A methionine flanked by leucines and valines marks the binding site on cell division protein ZapB from Candidatus Marinimicrobia, a largely helical surface edged with charged residues.

Target sequence: MEAHNFNILESKIKQAIDEINKLKRENVELRSRINETSTSENSVTIDFDSKNKSELLQKVDEMLQVLDKI

Starting minibinder, 87 residues: SNLLTAATKLLKKLILAKYLTTLINKIKNYIRITDKGDDDDSDTKIKAAAKDIIDASSDFIKAAKANGVDELANPATGVMNIGKAVL

Folding the sequences together gives this model.
């Protein structure tokens, strides 16, 4: 019983770490794609969309930093 | 601190990371739709993606509060407000 409980706990610990690291990599990738796709557009609509994308990913980065700290 | 406290913190990380994964997937969908531009119903698709972002950020806020990580509420509300502004 105790060994089984420790194995379950170890698996959950690894899952949490792996998931946070995966999310960090995805956020970096998405921010890089935003930089690539926004290079030549000058319209107000395009500026609004590019600003929205950057702000969304900045907020995600803030949330990931909090998760990392807990 | 002790092992039980450490395990509880990591379980909170796992739970909240799963909610955040759902939210990020909705954001990815929004980015994908707005990158392509441009079929006849793109406004409808953008509004649907915005609604999905709102719903997922609301769920994340609730999960954060339920797990005692209220610090997440501010950035998650920022995400929700961006979704509402798009909608």
């Amino acid at each position: 019983m105790e060994a089984h409980n420790f194995n379950i706990l170890e698996s959950k610990i690894k899952q949490a770490i792996d998931e946070i690291n995966k999310l960090k990599r995805e956020n970096v990738e998405l921010r890089s794609r935003i930089n690539e796709t926004s290079t030549s557009e000058n319209s107000v609509t395009i500026d609004f969309d590019s600003k929205n994308k950057s702000e969304l990913l900045q907020k995600v980065d803030e949330m990931l930093q909090v998760l990392d700290k807990i | 601190s002790n092992l039980l406290t450490a395990a509880t913190k990591l379980l909170k990380k796992l739970i909240l990371a799963k909610y955040l994964t759902t939210l990020i997937n909705k954001i990815k969908n929004y980015i994908r739709i707005t990158d392509k531009g441009d079929d006849d119903d793109s406004d409808t698709k953008i509004k649907a993606a915005a609604k999905d972002i709102i719903d997922a950020s609301s769920d994340f806020i609730k999960a954060a509060k339920a797990n005692g990580v209220d610090e997440l509420a501010n950035p998650a509300t920022g995400v929700m407000n961006i979704g509402k502004a798009v909608l």

The binder lays its first helix along the site, while its third helix covers target Met63 and its neighbours. Every structure and outcome here is a computed prediction, with no binding experiment behind it. Each trial alters the best design so far, called the incumbent, and is compared with it.

Trial 1. What happens with L14V, L20R and E71P?

Result: The set is predicted to be severely damaging, and no reliable complex emerges. Binder Leu20 normally rests against target Leu23, Met63 and Leu64, where arginine would probably bury a charge. Proline also removes binder Glu71's salt bridge to target Lys69, so the blame cannot be assigned.

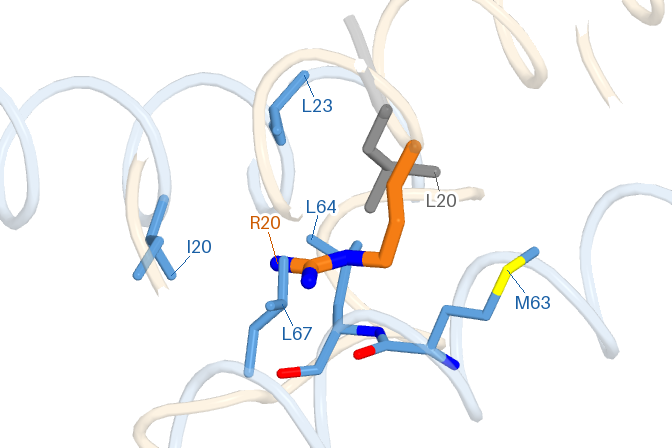
L20R laid onto the incumbent's pose near target Leu23, Met63 and Leu64, with the old side chain gray, the new one orange and target residues blue. These views use one predicted model apiece and draw its polar contacts as dashes; only those that persist from model to model count as bonds in the text.

Trial 2. How do L10R, L14M and I31T fare?

Result: They are predicted to be neutral, and the incumbent stays. Binder Arg10 still touches target Ile13, and Met14 trades target Gln15 for Lys12. The smaller binder Thr31 keeps target Lys53 but gives up Ile34 and Leu57.

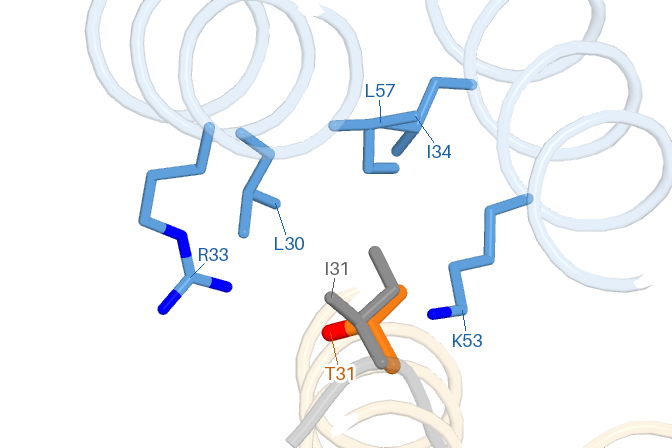
I31T beside target Ile34, Lys53 and Leu57.

Trial 3. What about I27R, D35E and L72I?

Result: This variant underperforms badly in silico and cannot be placed with confidence. Binder Ile27 ordinarily meets target Leu56, and binder Leu72 meets target Met63, Val66 and Leu67. A charge at the first spot or different branching at the second could spoil this nonpolar fit.

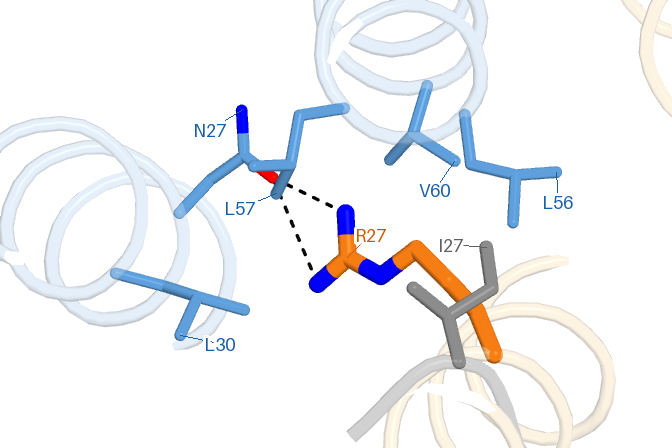
I27R near target Leu56, Leu57 and Val60.

Trial 4. What do A17Y, T21M and I31L do?

Result: Together they are expected to hurt. Binder Tyr17 reaches target Ile20 and Leu67 and hydrogen bonds to Asp68. However, binder Met21 lacks the hydroxyl that bonds to target Glu19, and binder Leu31 loses target Ile34. These losses may outweigh the gains.

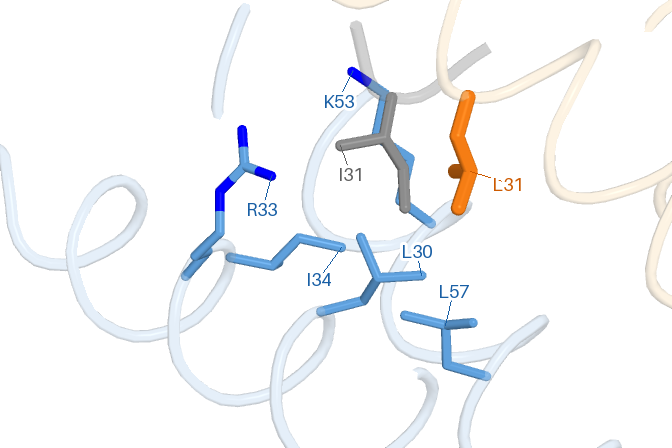
I31L among target Ile34, Lys53 and Leu57.

Trial 5. How does I24R behave alone?

Result: The change is predicted to be tolerated, with no gain, and is not kept. Binder Arg24 retains target Leu23 and swaps contact with Val60 for a salt bridge to Glu26, apparently an even trade.

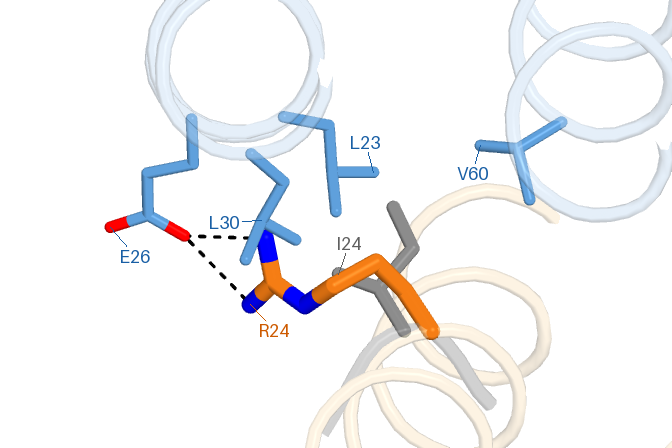
I24R with target Leu23, Glu26 and Val60.

Trial 6. What follows from A7P, L14I and K18Q?

Result: The predicted effect is neutral, leaving the incumbent in place. Binder Pro7 loses target Leu9, and binder Ile14 shifts to target Lys12 and Ile13. Binder Lys18 only grazes the target, so glutamine probably has little to lose there.

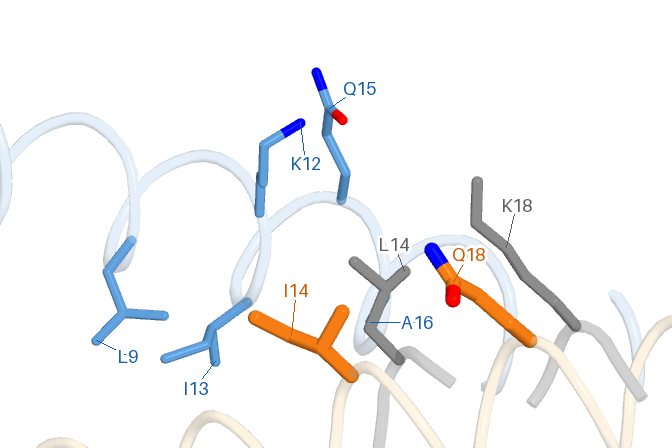
L14I and K18Q facing target Lys12, Ile13 and Gln15.

Trial 7. How does the binder take K9F, I27K and A76F?

Result: The combination is predicted to be strongly deleterious, with no dependable binding arrangement. Binder position 27 again brings a charge toward target Leu56. Phenylalanine might also crowd target Met63, which binder Ala76 just brushes.

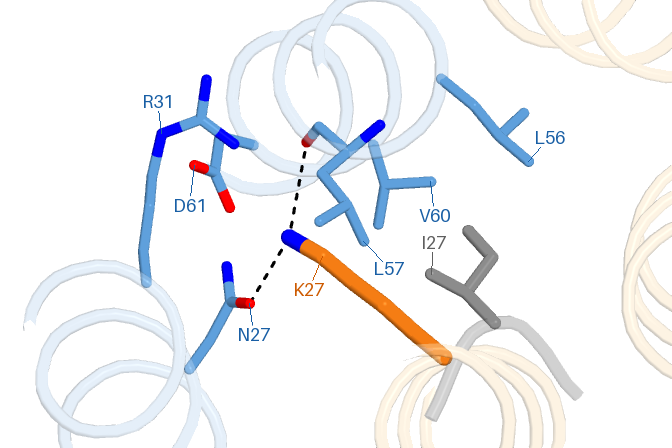
I27K near target Leu56, Leu57 and Val60.

Trial 8. What is the effect of L3F, K12L and Y30K?

Result: They are expected to hurt greatly, and the modelled complex becomes uncertain. Binder Tyr30 lies against target Asn52 and Leu56, and a flexible lysine may be a poor substitute for its ring. The change at binder Leu3, beside target Phe6 and Leu9, could contribute.

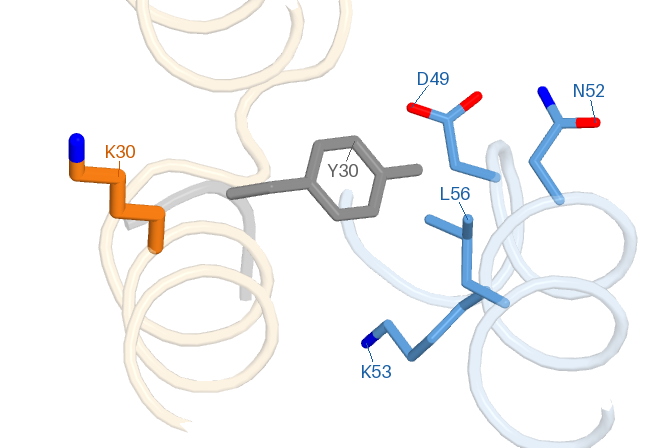
Y30K beside target Asp49, Asn52 and Leu56.

Trial 9. Where do K12R, K13P and L72E lead?

Result: The design underperforms in silico. Binder Pro13 loses target Ile20 and lysine's hydrogen bonds to the backbone of target Asp68 and Ile70. Binder Glu72 makes no lasting contact, plausibly because a carboxylate suits the greasy patch around target Met63 poorly.

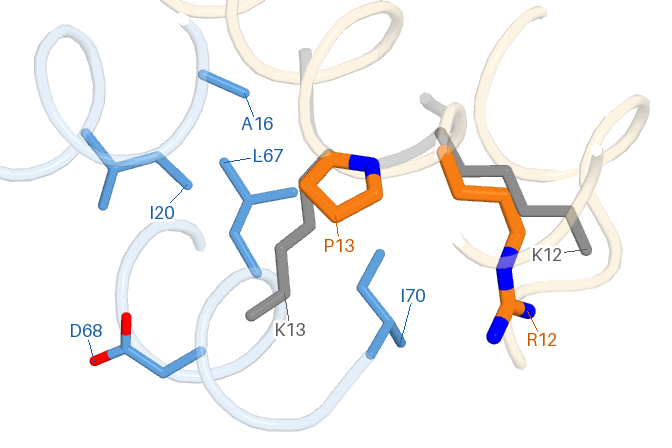
K13P and K12R near target Ile20, Asp68 and Ile70.

Trial 10. What does L14I do by itself?

Result: It is predicted to be neutral and is not adopted. Binder Ile14 touches target Ile13 in place of Gln15 and Ala16, suggesting that this spot accepts more than one nonpolar shape.

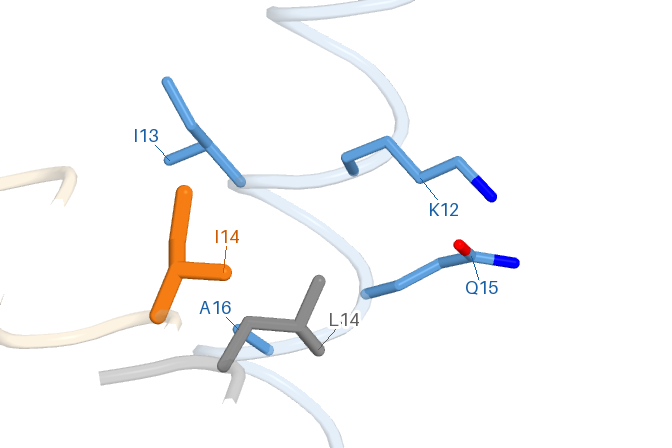
L14I with target Ile13, Gln15 and Ala16.

Trial 11. How does A17T compare?

Result: The change is predicted to be beneficial, and this design becomes the incumbent. Binder Thr17 keeps target Glu19 and adds Ala16. Nearby, binder Leu20 gains target Leu67 and binder Ile24 gains target Leu64, although contacts with target Leu9 fall away. A little more bulk may seat the helix better.

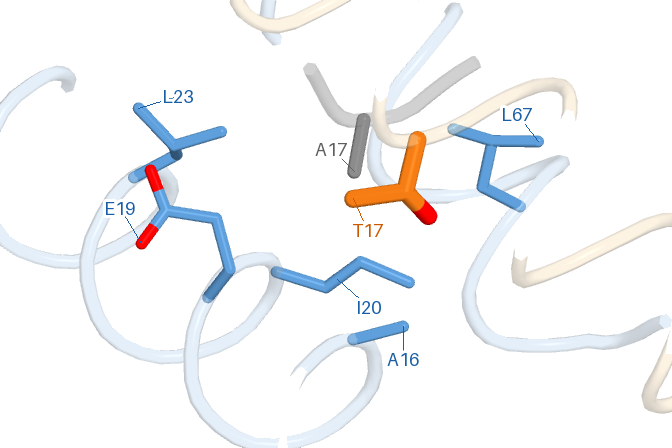
A17T beside target Ala16, Glu19 and Ile20.

Trial 12. What comes of D35E, D38P and I46K?

Result: They are predicted to be tolerated, but do not displace the incumbent. Binder Glu35 pairs with target Arg33 instead of Lys53, binder Lys46 pairs with target Asp49, and the loop proline stays clear of the target. Competition from water may limit the value of such salt bridges.

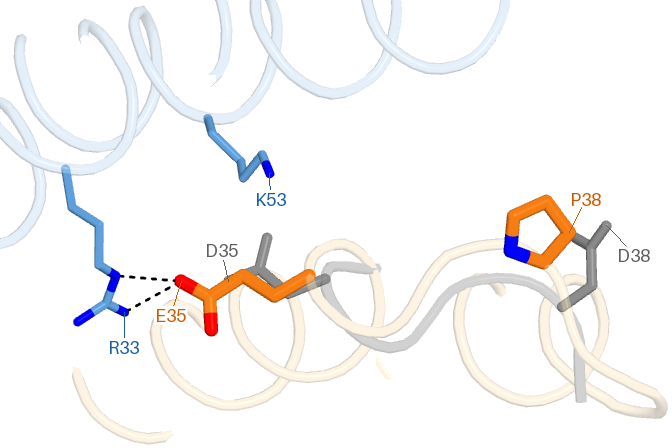
D35E and D38P with target Arg33 and Lys53.

Trial 13. What happens with L14P, I24R and V86I?

Result: This design outperforms the incumbent in silico by a wide margin, and all three changes carry forward. Binder Pro14 nestles against target Lys12, Ile13 and Ala16, where the incumbent's leucine reaches only Lys12. Binder Arg24 gives up target Val60 and Leu64 but forms a salt bridge with Glu26, despite the like charge of target Lys22 nearby. Binder Ile86, like valine, only skims target Asn52. Since I24R alone is neutral on the starting design, the gain may come from proline or from the combination.

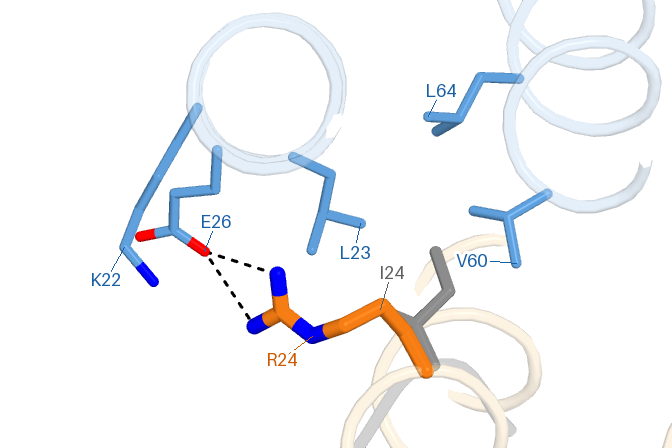
I24R among target Lys22, Leu23 and Glu26.

Trial 14. How do T17A, R24I and E71K fare?

Result: The set is predicted to be highly damaging. Binder Ala17 loses target Glu19, and binder Ile24 exchanges the salt bridge to target Glu26 for contact with Val60. Binder Lys71 still touches target Val66, though its reversed charge may be unwelcome near target Lys69.

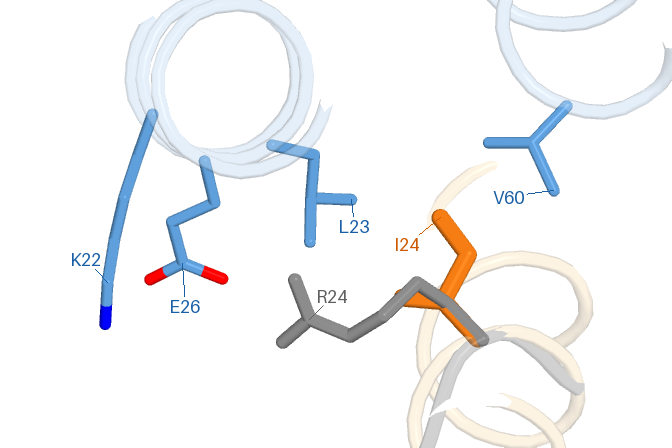
R24I beside target Leu23, Glu26 and Val60.

Trial 15. And T17A and R24I together with I86V?

Result: The variant underperforms in silico. Binder Ile24 regains target Val60 and Leu64, but its link to Glu26 goes, as does the contact between binder position 17 and target Glu19. Only L14P now distinguishes this design from the start, so proline alone seems insufficient to explain the incumbent's advantage.

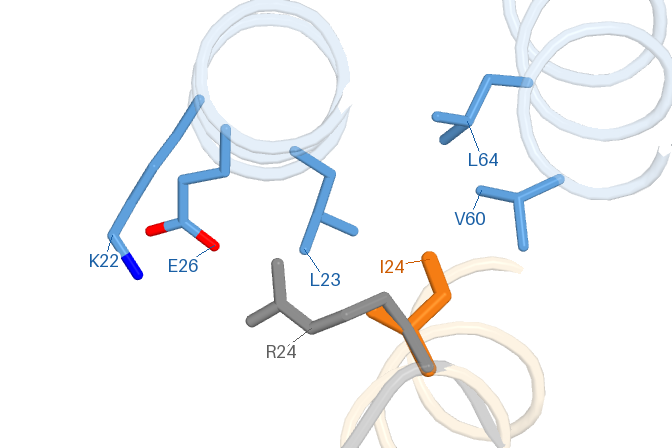
R24I with target Glu26, Val60 and Leu64.

Trial 16. What do L10E, I53V and I82N bring?

Result: A strongly deleterious effect is predicted, with no trustworthy placement on the target. Binder Leu10 covers target Leu9 and Ile13, while binder Ile82 lies along target Asn52, Glu55 and Leu56. Polar replacements probably weaken packing at both ends of the interface.

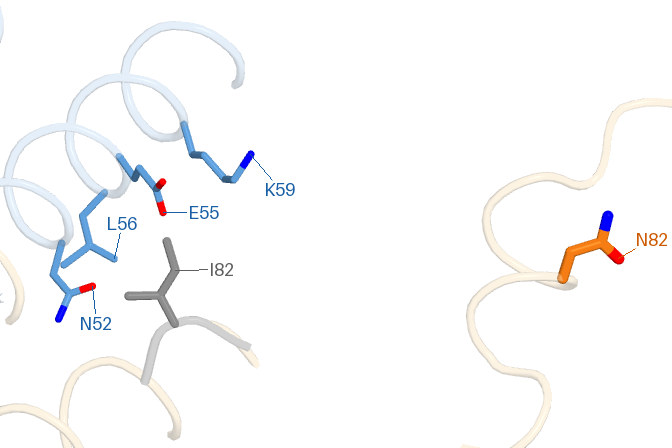
I82N laid onto the incumbent's pose near target Asn52, Glu55 and Leu56.

Trial 17. What about K13D, L20I and I31W?

Result: These changes are expected to hurt severely, and no convincing complex forms. Aspartate cannot donate binder Lys13's hydrogen bonds to the target backbone. Tryptophan may be too large beside target Lys53 and Leu57, and isoleucine may fit target Met63 and Leu64 less well than leucine.

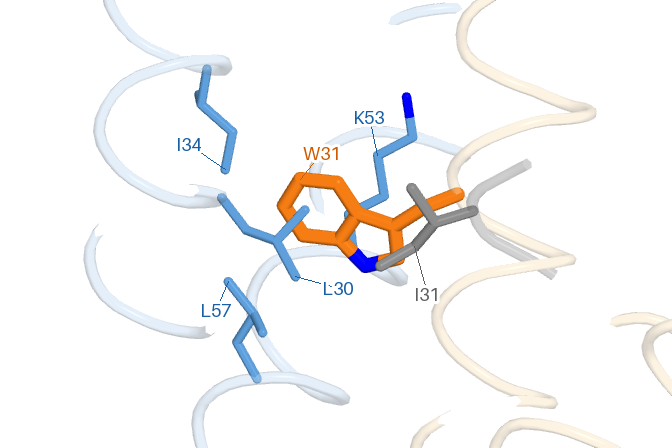
I31W among target Ile34, Lys53 and Leu57.

Trial 18. What does E71S do on its own?

Result: This single change is predicted to be very damaging. Binder Ser71 scarcely reaches target Val66, and farther away binder Lys13 loses target Ala16 and binder Pro14 loses target Ile13. Lysine keeps the Val66 contact in trial 14, yet that design also does poorly, so both length and negative charge may matter. The contacts do not fully explain so large a drop.

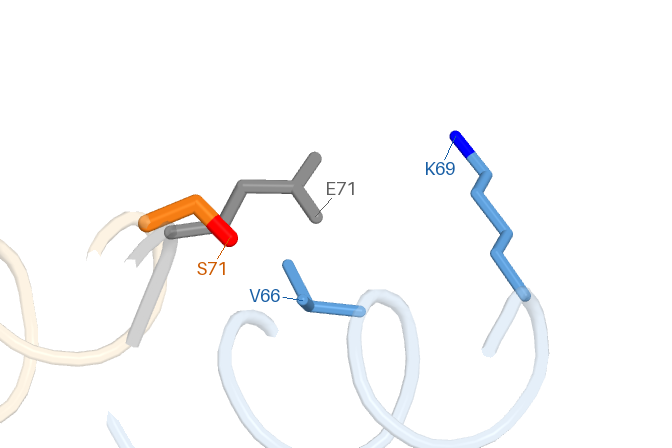
E71S beside target Val66 and Lys69.

Trial 19. How does the binder respond to K13L, L20W and I27A?

Result: It underperforms heavily in silico, and its position on the target is unresolved. Leucine removes binder Lys13's hydrogen bonds, tryptophan may overfill the space by target Met63, and alanine probably falls short of target Leu56. Any of these could be responsible.

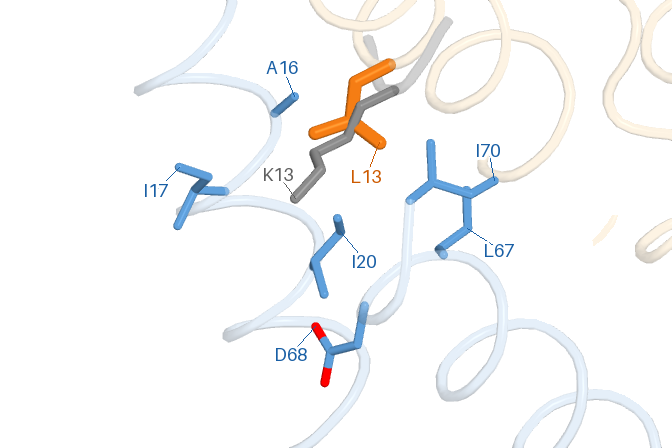
K13L near target Ile20, Asp68 and Ile70.

The best design overall comes from trial 13. It carries L14P, A17T, I24R and V86I, and far outperforms the starting binder in silico.

Final sequence: SNLLTAATKLLKKPILTKYLTTLRNKIKNYIRITDKGDDDDSDTKIKAAAKDIIDASSDFIKAAKANGVDELANPATGVMNIGKAIL

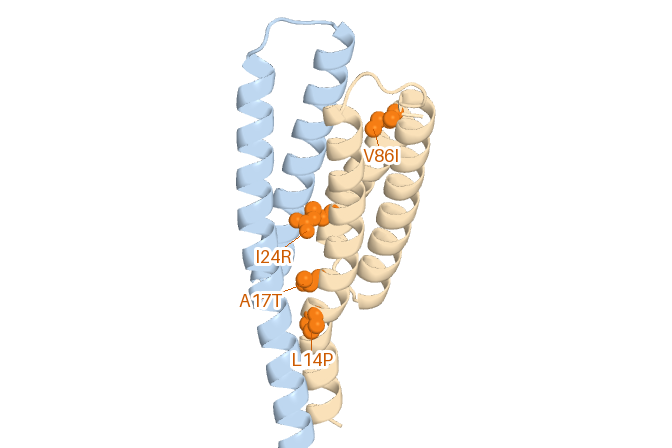
The whole final complex, with the target pale blue, the binder pale orange and side chains that differ from the start as orange spheres.

What does this target want from a binder?

The predictions favor a nonpolar core. Binder Leu16, Leu20, Phe60 and Leu72 cover the patch around target Met63 and Leu67, while binder Ile27, Tyr30, Val79 and Ile82 surround target Leu56. At the edges, they favor binder Lys13 donating hydrogen bonds to the target's terminal backbone and binder Thr21 bonding to target Glu19. Single changes support threonine over alanine at binder position 17 and glutamate over serine at 71. A compact proline at binder position 14 and an arginine at 24, reaching target Glu26, are favored as part of a set with binder Ile86.

The predictions argue against shortening binder Glu71 to serine. They also discourage charges at binder positions 20, 27 and 72, and replacing binder Lys13 or Tyr30, although those warnings rest on trials with several changes at once.